# Mutating an antibody against bacterial ribonuclease P protein

The target is the protein component of bacterial ribonuclease P: MSGFSLRKDERILKGPHFKEVLTKGEKFQTGNFTVIFNPNDADKNRLGITVSKKVGNAVKRNRVKRLVREFFRLNKTQIPCCHDIVFIAKKGAASLNYFTLYEELKGFLE

The starting binder is a 226-residue antibody Fv: VH: QVQLVQSGAEVKKPGASVKVSCKAFGYTFTDYNMHWVRQAPGQGLEWVGWINTGTGEKNYAQKFQGRVTMTRDTSISTAYMELSRLRSDDTAVYYCARTEDTKPYMDIWGQGTMVTVSS VL: DIQMTQSPSSVSASVGDRVTIACRASESVKIFVNWYQQRPGKAPQLLIYAANHLQSGVPSRFSGSGSGTDFTLTINSLQPEDFATYYCQQLGYKTSTFGGGTKLEIK

The predicted pose of the binder on its target:
């Protein structure tokens, strides 16, 4: 299996959709993320992830992306449909593991 | 090819110690946790503990606290489990199995190491 | 430690049958239950992770469901290669526990 297990149609492709979420979406704060929801006209949720260099080097940033992608993939049927959803990682996100990430983000499920 | 290769079978007397090795191939050893799971003959699976091979952080099942030590050598991509003060009921096949720290499941298992404890 | 109670301990079934195996946790483990298949003399192999996700290469006749404390593994249309022992597992950050296993035998 590839290193990114989400389907292409479950990802926000770069460009206008990503910018629209950042501009118009409703923002929620967690300990280590800003999570932005913008309703879409698709039949599914779509995921975007931004991890700035302040979080760490490329290895750490890619690990944070993998954590968020795994959360989305494993819980996609429990995330309220249908939105473009962007996660913006804060500095502390590099210290998370899947279980602490799940605890932090589970409030968005159901 | 991703695989875990364990050391050979051991025969020990009660009161001795055993150290089982698990060598990783085909992946970045320090990105994963290594778990140890045992299975007594004819019995089910029993979790022993885990070690984060990158940081050295570890956790053991309460039953094994004080008798088990998990270590690793990152230069040769090898994890170890040492069990001391062996008893006959420690006779089991001991497996290593990995988890990625971003995924909550054991996807690759070693072939198992039979440890027999008898007088 | 979290206890995982698996039932039944054994089941006899025929090729083509539908089999359901249950696993109950002593406290909520959320979605963090995995299922493994073990053939005689072999190491366990991952079938289902995070309650209901199939591992790559696992046939679609296997499915998992549940959250919280009650979980099931279902095998639709049993095949000869499915006669093995099945284990559920809760896997948390600090510790993990396996169920007692279910031996699936040919009738």
């Amino acid at each position: 299996m590839s290193g990114f297990s989400l389907r292409k149609d479950e990802r926000i492709l770069k460009g206008p959709h990503f910018k629209e979420v950042l501009t118009k979406g409703e923002k929620f704060q967690t300990g280590n993320f800003t999570v932005i929801f913008n309703p879409n006209d698709a039949d599914k949720n779509r995921l975007g992830i931004t991890v700035s260099k302040k979080v760490g080097n490329a290895v750490k940033r890619n690990r944070v992306k993998r954590l968020v992608r795994e959360f989305f993939r494993l819980n996609k049927t429990q995330i309220p449909c249908c939105h473009d959803i962007v996660f913006i990682a804060k500095k502390g996100a590099a210290s998370l593991n899947y279980f602490t990430l799940y605890e932090e983000l589970k409030g968005f499920l159901e | 090819q991703v695989q875990l290769v364990q050391s050979g079978a051991e025969v020990k007397k009660p009161g001795a110690s055993v150290k089982v090795s698990c060598k990783a191939f085909g992946y970045t050893f320090t990105d994963y946790n290594m778990h140890w799971v045992r299975q007594a003959p004819g019995q089910g699976l029993e979790w022993v503990g885990w070690i984060n091979t990158g940081t050295g952080e570890k956790n053991y099942a309460q039953k094994f606290q004080g008798r088990v030590t998990m270590t690793r050598d990152t230069s040769i991509s090898t994890a170890y489990m040492e069990l001391s003060r062996l008893r006959s009921d420690d006779t089991a096949v001991y497996y290593c199995a990995r988890t990625e720290d971003t995924k909550p499941y054991m996807d690759i298992w070693g072939q198992g190491t039979m440890v027999t404890v008898s007088s | 430690d979290i206890q995982m109670t698996q039932s039944p301990s054994s089941v006899s079934a025929s090729v083509g049958d539908r089999v359901t195996i249950a696993c109950r946790a002593s406290e909520s483990v959320k979605i963090f239950v995995n299922w493994y298949q073990q053939r005689p003399g072999k190491a366990p192999q991952l079938l289902i992770y995070a309650a209901n996700h199939l591992q790559s290469g696992v046939p679609s006749r296997f499915s998992g469901s549940g959250s919280g404390t009650d979980f099931t593994l279902t095998i639709n249309s049993l095949q000869p290669e499915d006669f093995a022992t099945y284990y559920c597992q809760q896997l948390g950050y600090k510790t993990s526990t396996f169920g007692g296993g279910t031996k699936l035998e040919i009738k």

The site is mostly helical. Target residues L67, L74, Y98, F99 and Y102 offer hydrophobic surface, accompanied by the charged R63, R66, E70, R73 and E103 and the loop residue N97. The antibody's CDR-H3 loop reaches from target R63 to Y98 and F99, while its light chain covers L74 and the aromatic rings.

Every structure and binding change described here is a computational prediction, with nothing measured. Each mutant is made from the best design so far, the incumbent, and compared with it. Residues are numbered sequentially along each chain, without an antibody numbering scheme.

## Heavy-chain Y105Q

With heavy-chain Y105Q, the antibody is predicted to rank above the starting design as a binder. The tyrosine, in CDR-H3, only grazes target E70 and R73, and the glutamine makes no lasting contact.

The gains appear nearby. Heavy-chain D101 now rests against target N97 and forms a backbone-to-backbone hydrogen bond with target Y98, while heavy-chain T102 meets target R63. Light-chain Y49 stops packing against target R73. Removing a bulky, underused ring may let the loop settle more closely, and this mutant becomes the incumbent.

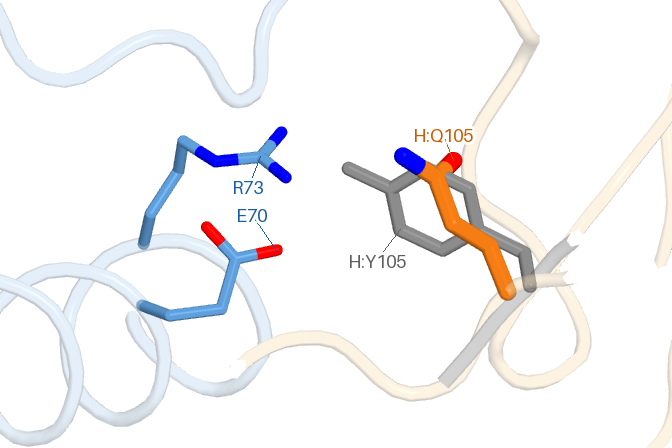
Heavy-chain Y105Q beside target E70 and R73, with the old side chain in gray, the new one in orange and target residues in blue. Only one of the repeated predictions is pictured each time, with dashes for its possible hydrogen bonds; the text follows the consensus of the predictions, so the two can differ.

## Heavy-chain K103E and light-chain Y49I

Predicted affinity with heavy-chain K103E and light-chain Y49I is severely compromised. In the incumbent, the CDR-H3 lysine lies against target E70, and the framework tyrosine hydrogen-bonds to target R73.

The mutant cannot be placed reliably on the target, so there are no new contacts to read. Glutamate could be repelled by target E70, and an isoleucine side chain cannot make a hydrogen bond. Either or both might be responsible, and neither is kept.

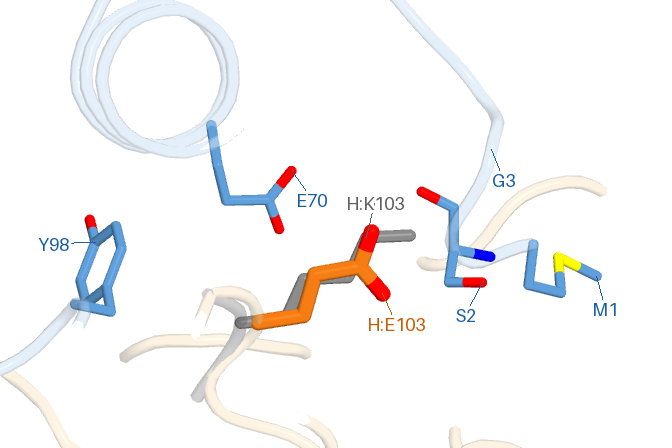
Heavy-chain K103E, with target residues including E70 and Y98.

## Heavy-chain T99Q and light-chain F32H

Computed against the incumbent, heavy-chain T99Q with light-chain F32H is positive for binding. The histidine, in CDR-L1, preserves the phenylalanine's packing against target Y98, F99 and Y102 and adds a hydrogen bond to Y98. The glutamine, in CDR-H3, brushes target F99, where threonine had no stable contact.

Light-chain K30 loses its salt bridge to target E103. A ring that can both pack and hydrogen-bond plausibly suits this tyrosine-rich patch, though the two mutations cannot be credited separately. Both carry forward.

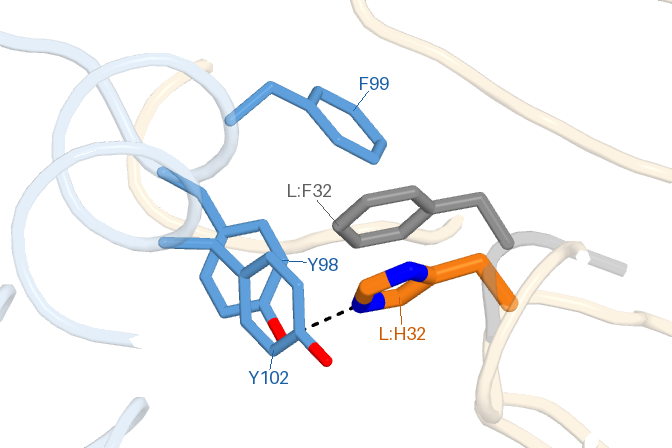
Light-chain F32H with target Y98, F99 and Y102.

## Heavy-chain Q99W and light-chain H53L

With heavy-chain Q99W and light-chain H53L, modelled binding deteriorates sharply. The tryptophan presses against target N97 and F99, going beyond the glutamine's light touch. The leucine, in CDR-L2, contacts target F4 and L74 just as histidine does.

Elsewhere, heavy-chain E100 loses its salt bridge to target R66, and light-chain K30 comes away from target Y102. The large indole may win its own contacts by displacing others, although the leucine could also contribute. The incumbent stays.

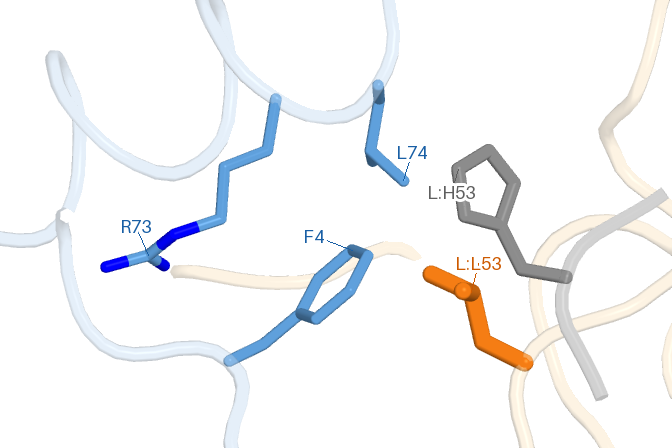
Light-chain H53L with target F4, R73 and L74.

## Light-chain K30R

Introducing light-chain K30R leaves predicted affinity about the same. At this CDR-L1 position, both lysine and arginine lie against target Y102, and arginine adds a hydrogen bond to it. That bond may do little more than replace bonds to water. The incumbent keeps its lysine.

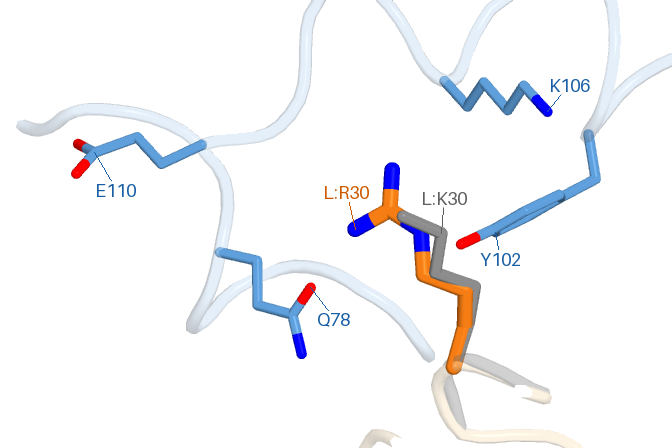
Light-chain K30R with target Q78, Y102, K106 and E110.

## Heavy-chain T102I and light-chain L91S

Incorporating heavy-chain T102I and light-chain L91S is not expected to alter affinity appreciably. In CDR-H3, isoleucine retains the threonine's contacts with target R63 and L67 and also reaches R66. In CDR-L3, serine only skims target F99, which leucine packs against.

A gain in one place may offset a loss in the other, or both changes may matter little. Neither is adopted.

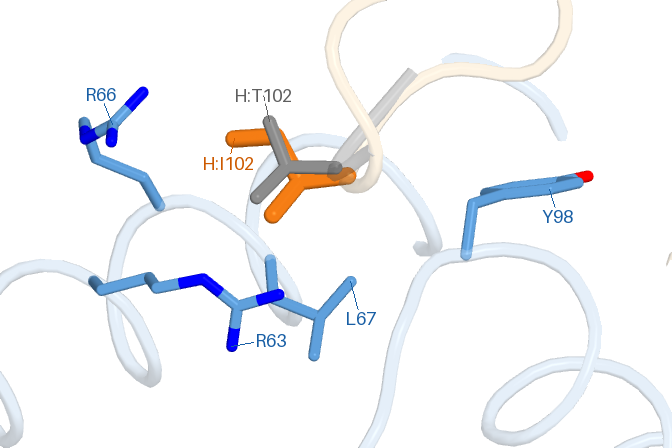
Heavy-chain T102I with target R63, R66, L67 and Y98.

## Heavy-chain D101T and light-chain V33L

With heavy-chain D101T and light-chain V33L, the antibody is predicted to rank above the incumbent. Threonine exchanges the aspartate's salt bridge to target R63 for a hydrogen bond and gives up packing against target N97. The backbone bond to target Y98 survives. Neither valine nor leucine at light-chain position 33, in CDR-L1, holds a contact with the target.

The contacts alone do not explain the gain. A neutral hydroxyl may be cheaper to remove from water than a carboxylate, or leucine may support its loop from within. Both mutations join the incumbent.

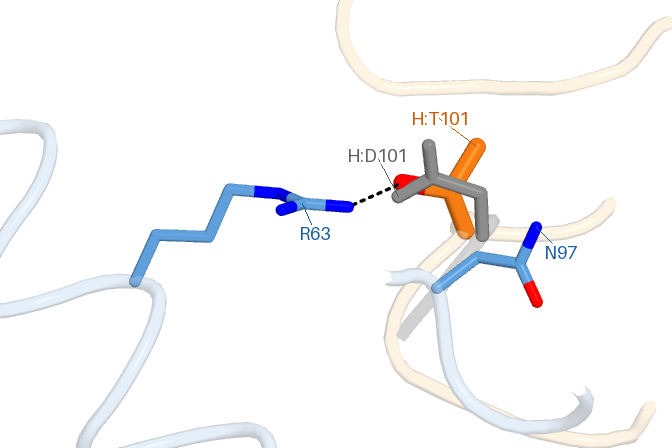
Heavy-chain D101T with target R63 and N97.

## Heavy-chain T101H and light-chain S56I

For heavy-chain T101H with light-chain S56I, predicted affinity is compromised. Histidine keeps the backbone bond to target Y98 but drops the hydrogen bond to target R63, and neighboring heavy-chain E100 loses its salt bridge to target R66.

The isoleucine, in CDR-L2, reaches target F4 where serine had no regular partner, and light-chain K30 moves away from the like charge of target K106. These apparent benefits do not rescue the mutant, perhaps because histidine fits poorly beside the target's arginines. Both mutations are discarded.

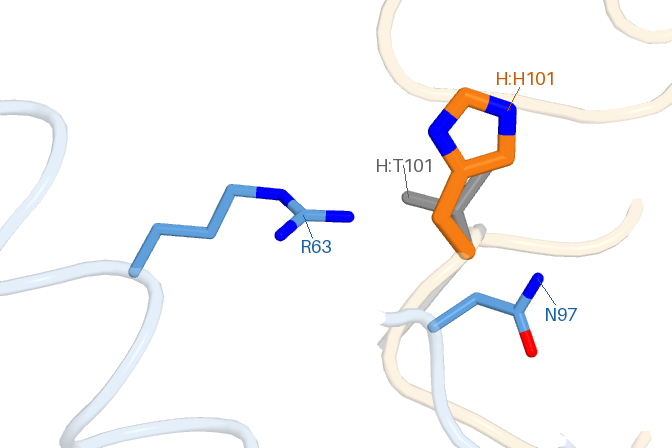
Heavy-chain T101H with target R63 and N97.

## Heavy-chain P104N and light-chain L91I

Computed against the incumbent, heavy-chain P104N with light-chain L91I is strongly negative for binding. The CDR-H3 proline nestles among target L74, Y98 and F99, and the leucine also contacts F99.

No trustworthy complex emerges for this mutant. Asparagine would put a polar amide into a hydrophobic patch and remove proline's restraint on the backbone, while isoleucine's different branching could also disturb the fit. The incumbent stands.

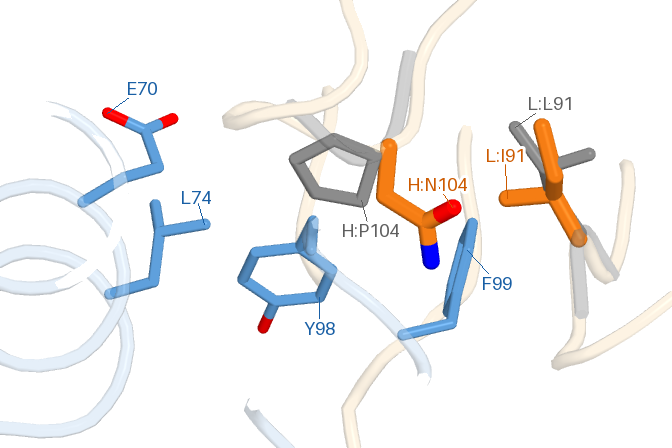
Heavy-chain P104N and light-chain L91I laid onto the incumbent's pose, with target E70, L74, Y98 and F99.

## Light-chain K30R on the current incumbent

When light-chain K30R is made again, now alongside heavy-chain T101 and light-chain L33, modelled binding holds steady. Either side chain rests on target Y102 and sits near the positive charge of target K106. This time arginine adds no hydrogen bond. With charge and contacts preserved, there seems little to choose between them, and lysine stays.

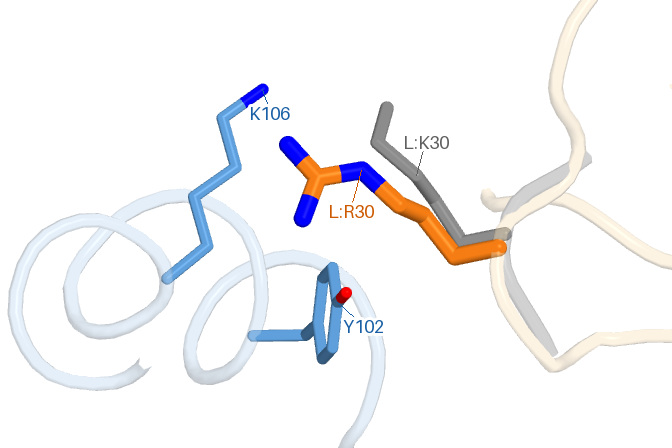
Light-chain K30R with target Y102 and K106.

## Light-chain H32F and H53F

Introducing light-chain H32F and H53F decreases predicted affinity. Phenylalanine at position 32 still packs against target Y98, F99 and Y102 but cannot supply the hydrogen bond to Y98. At position 53, either ring contacts target L74.

Light-chain I31 also loses touch with target L74, while light-chain K30 regains its salt bridge to target E103. The result fits a preference for histidine at light-chain position 32, but the second mutation prevents a firm conclusion. Both histidines remain.

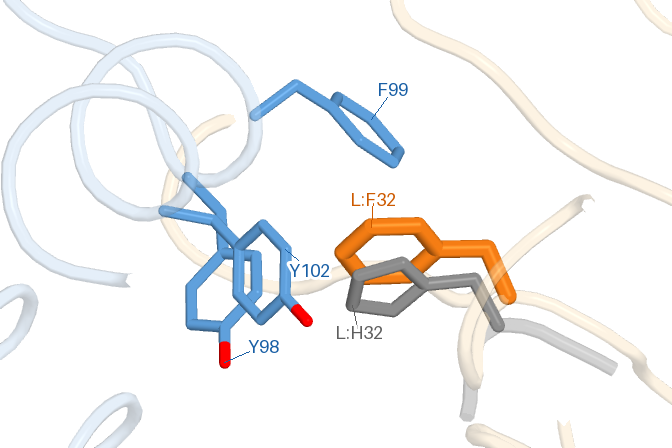
Light-chain H32F with target Y98, F99 and Y102.

## Light-chain T95P

Incorporating light-chain T95P is expected to reduce affinity. This CDR-L3 position has no persistent target contact before or after the mutation. Even so, light-chain H32 loses both its packing and its hydrogen bond with target Y98, and light-chain Y93 leaves target N97.

As the only mutation, proline appears to act indirectly, probably by reshaping a loop that positions other residues. Threonine is retained.

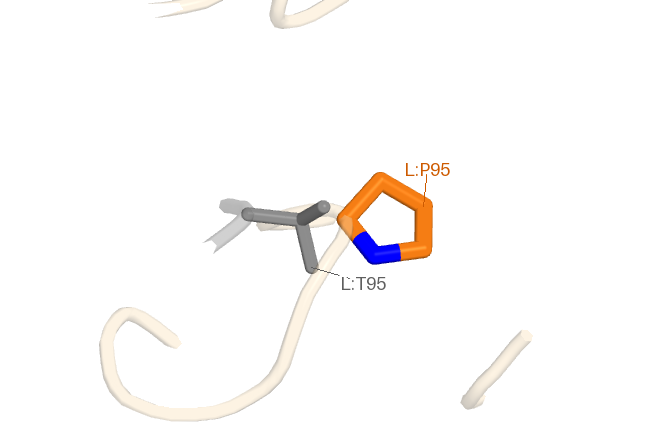
Light-chain T95P, with no target residue close enough to be drawn.

## Heavy-chain P104E and light-chain Y93M

With heavy-chain P104E and light-chain Y93M, the antibody is predicted to rank far below the incumbent. Glutamate touches the same target residues as proline, L74, Y98 and F99, but brings a charge into their largely nonpolar surroundings. Methionine, in CDR-L3, keeps the tyrosine's contacts with target F99 and T100 and trades target N97 for E103.

Light-chain I31 loses target L74, and light-chain H32 loses its packing and hydrogen bond with target Y98, although light-chain K30 gains a salt bridge to target E103. Both mutants lacking the proline fare very badly, which suggests it matters, though each carries another mutation. The incumbent is unchanged.

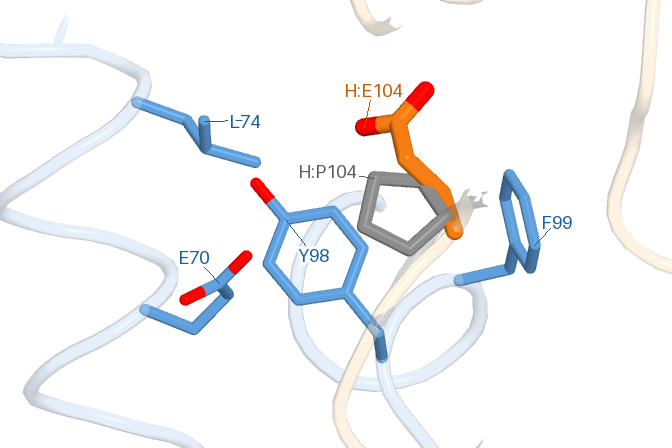
Heavy-chain P104E with target E70, L74, Y98 and F99.

## Heavy-chain T101Q and light-chain H53Y

Predicted affinity for heavy-chain T101Q with light-chain H53Y is weakened. Like histidine before it, glutamine preserves the backbone bond to target Y98 but loses the hydrogen bond to target R63. Tyrosine keeps the contact with target L74 and adds a hydrogen bond to the backbone of target R73.

Heavy-chain K103 also comes close to the like charge of target R73. A short polar side chain may be better placed to meet target R63, though the tyrosine could share the blame. Neither mutation is kept.

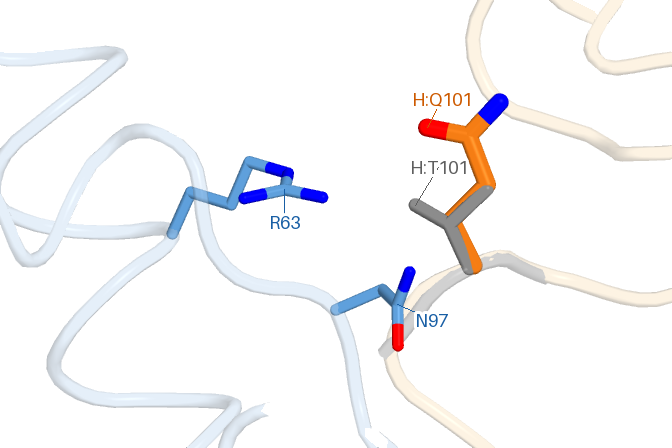
Heavy-chain T101Q with target R63 and N97.

## Heavy-chain E100D and light-chain I31T

Computed against the incumbent, heavy-chain E100D with light-chain I31T is positive for binding. In CDR-H3, the shorter aspartate gives up the salt bridge to target R66 and finds no stable replacement. In CDR-L1, threonine exchanges the isoleucine's packing against target L74 for glancing contact with target N75 and Y102.

Salt bridges form elsewhere, from heavy-chain K103 to target E70 and from light-chain K30 to target E103. Meanwhile, heavy-chain K103 approaches the positive target R73, and light-chain H32 loses its packing and hydrogen bond with target Y98. The interface may shift toward better charge pairing, but these mixed changes leave the cause uncertain. Both mutations are kept.

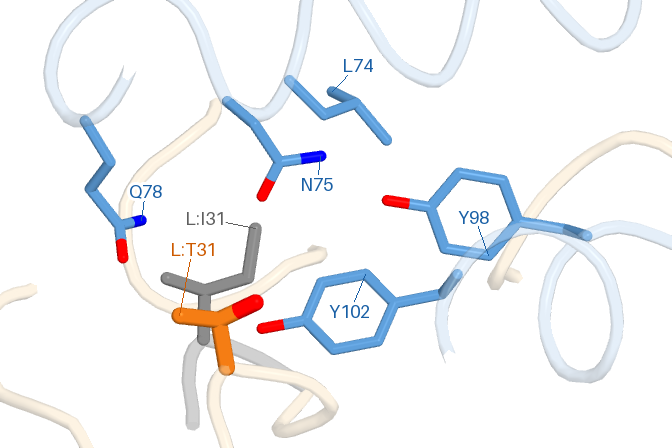
Light-chain I31T with target L74, N75, Q78, Y98 and Y102.

## The resulting design

The best design overall is: VH: QVQLVQSGAEVKKPGASVKVSCKAFGYTFTDYNMHWVRQAPGQGLEWVGWINTGTGEKNYAQKFQGRVTMTRDTSISTAYMELSRLRSDDTAVYYCARQDTTKPQMDIWGQGTMVTVSS VL: DIQMTQSPSSVSASVGDRVTIACRASESVKTHLNWYQQRPGKAPQLLIYAANHLQSGVPSRFSGSGSGTDFTLTINSLQPEDFATYYCQQLGYKTSTFGGGTKLEIK

It carries heavy-chain T99Q, E100D, D101T and Y105Q, together with light-chain I31T, F32H and V33L. It is predicted to bind far better than the start, and its interface is modelled with confidence.

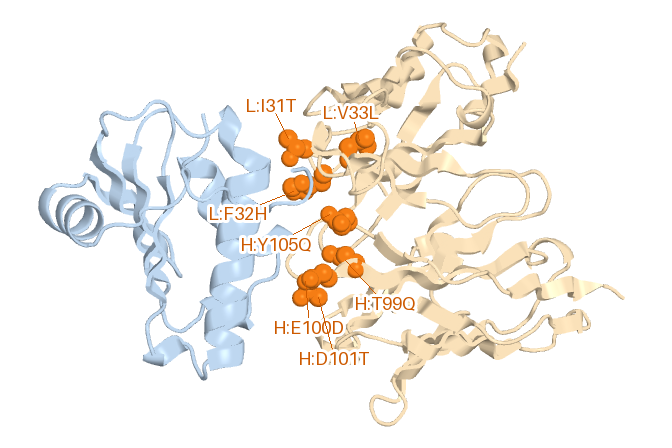
The whole final complex, with the target in pale blue, the binder in pale orange and side chains that differ from the start as orange spheres.

## What this target wants

The predictions favor a CDR-H3 with proline at heavy-chain position 104, fitted against target L74, Y98 and F99. A short polar residue at heavy-chain position 101, threonine here, can bond to target R63 while its backbone pairs with target Y98. Heavy-chain T102 covers target R63 and L67, where isoleucine also seems tolerated, and heavy-chain K103 supplies a positive partner for target E70.

On the light chain, they favor rings and nonpolar surface around the same patch. Light-chain H32 meets target F99 and Y102, and light-chain L91 and Y93 also cover F99. Light-chain Y49, A50 and H53 gather around target L74, with the tyrosine bonding to target R73. Lysine and arginine serve about equally at light-chain position 30.

The predictions disfavor mutants with an acid at heavy-chain position 103, a polar or charged replacement for heavy-chain P104, tryptophan at heavy-chain position 99, or larger residues at heavy-chain position 101. Mutants replacing light-chain Y49 or H53 also fall behind, although all these warnings come from paired mutations. Proline at light-chain position 95 is unfavorable on its own. An added hydrogen bond or salt bridge does not reliably raise predicted affinity, so each mutation is best judged by what happens across the whole interface.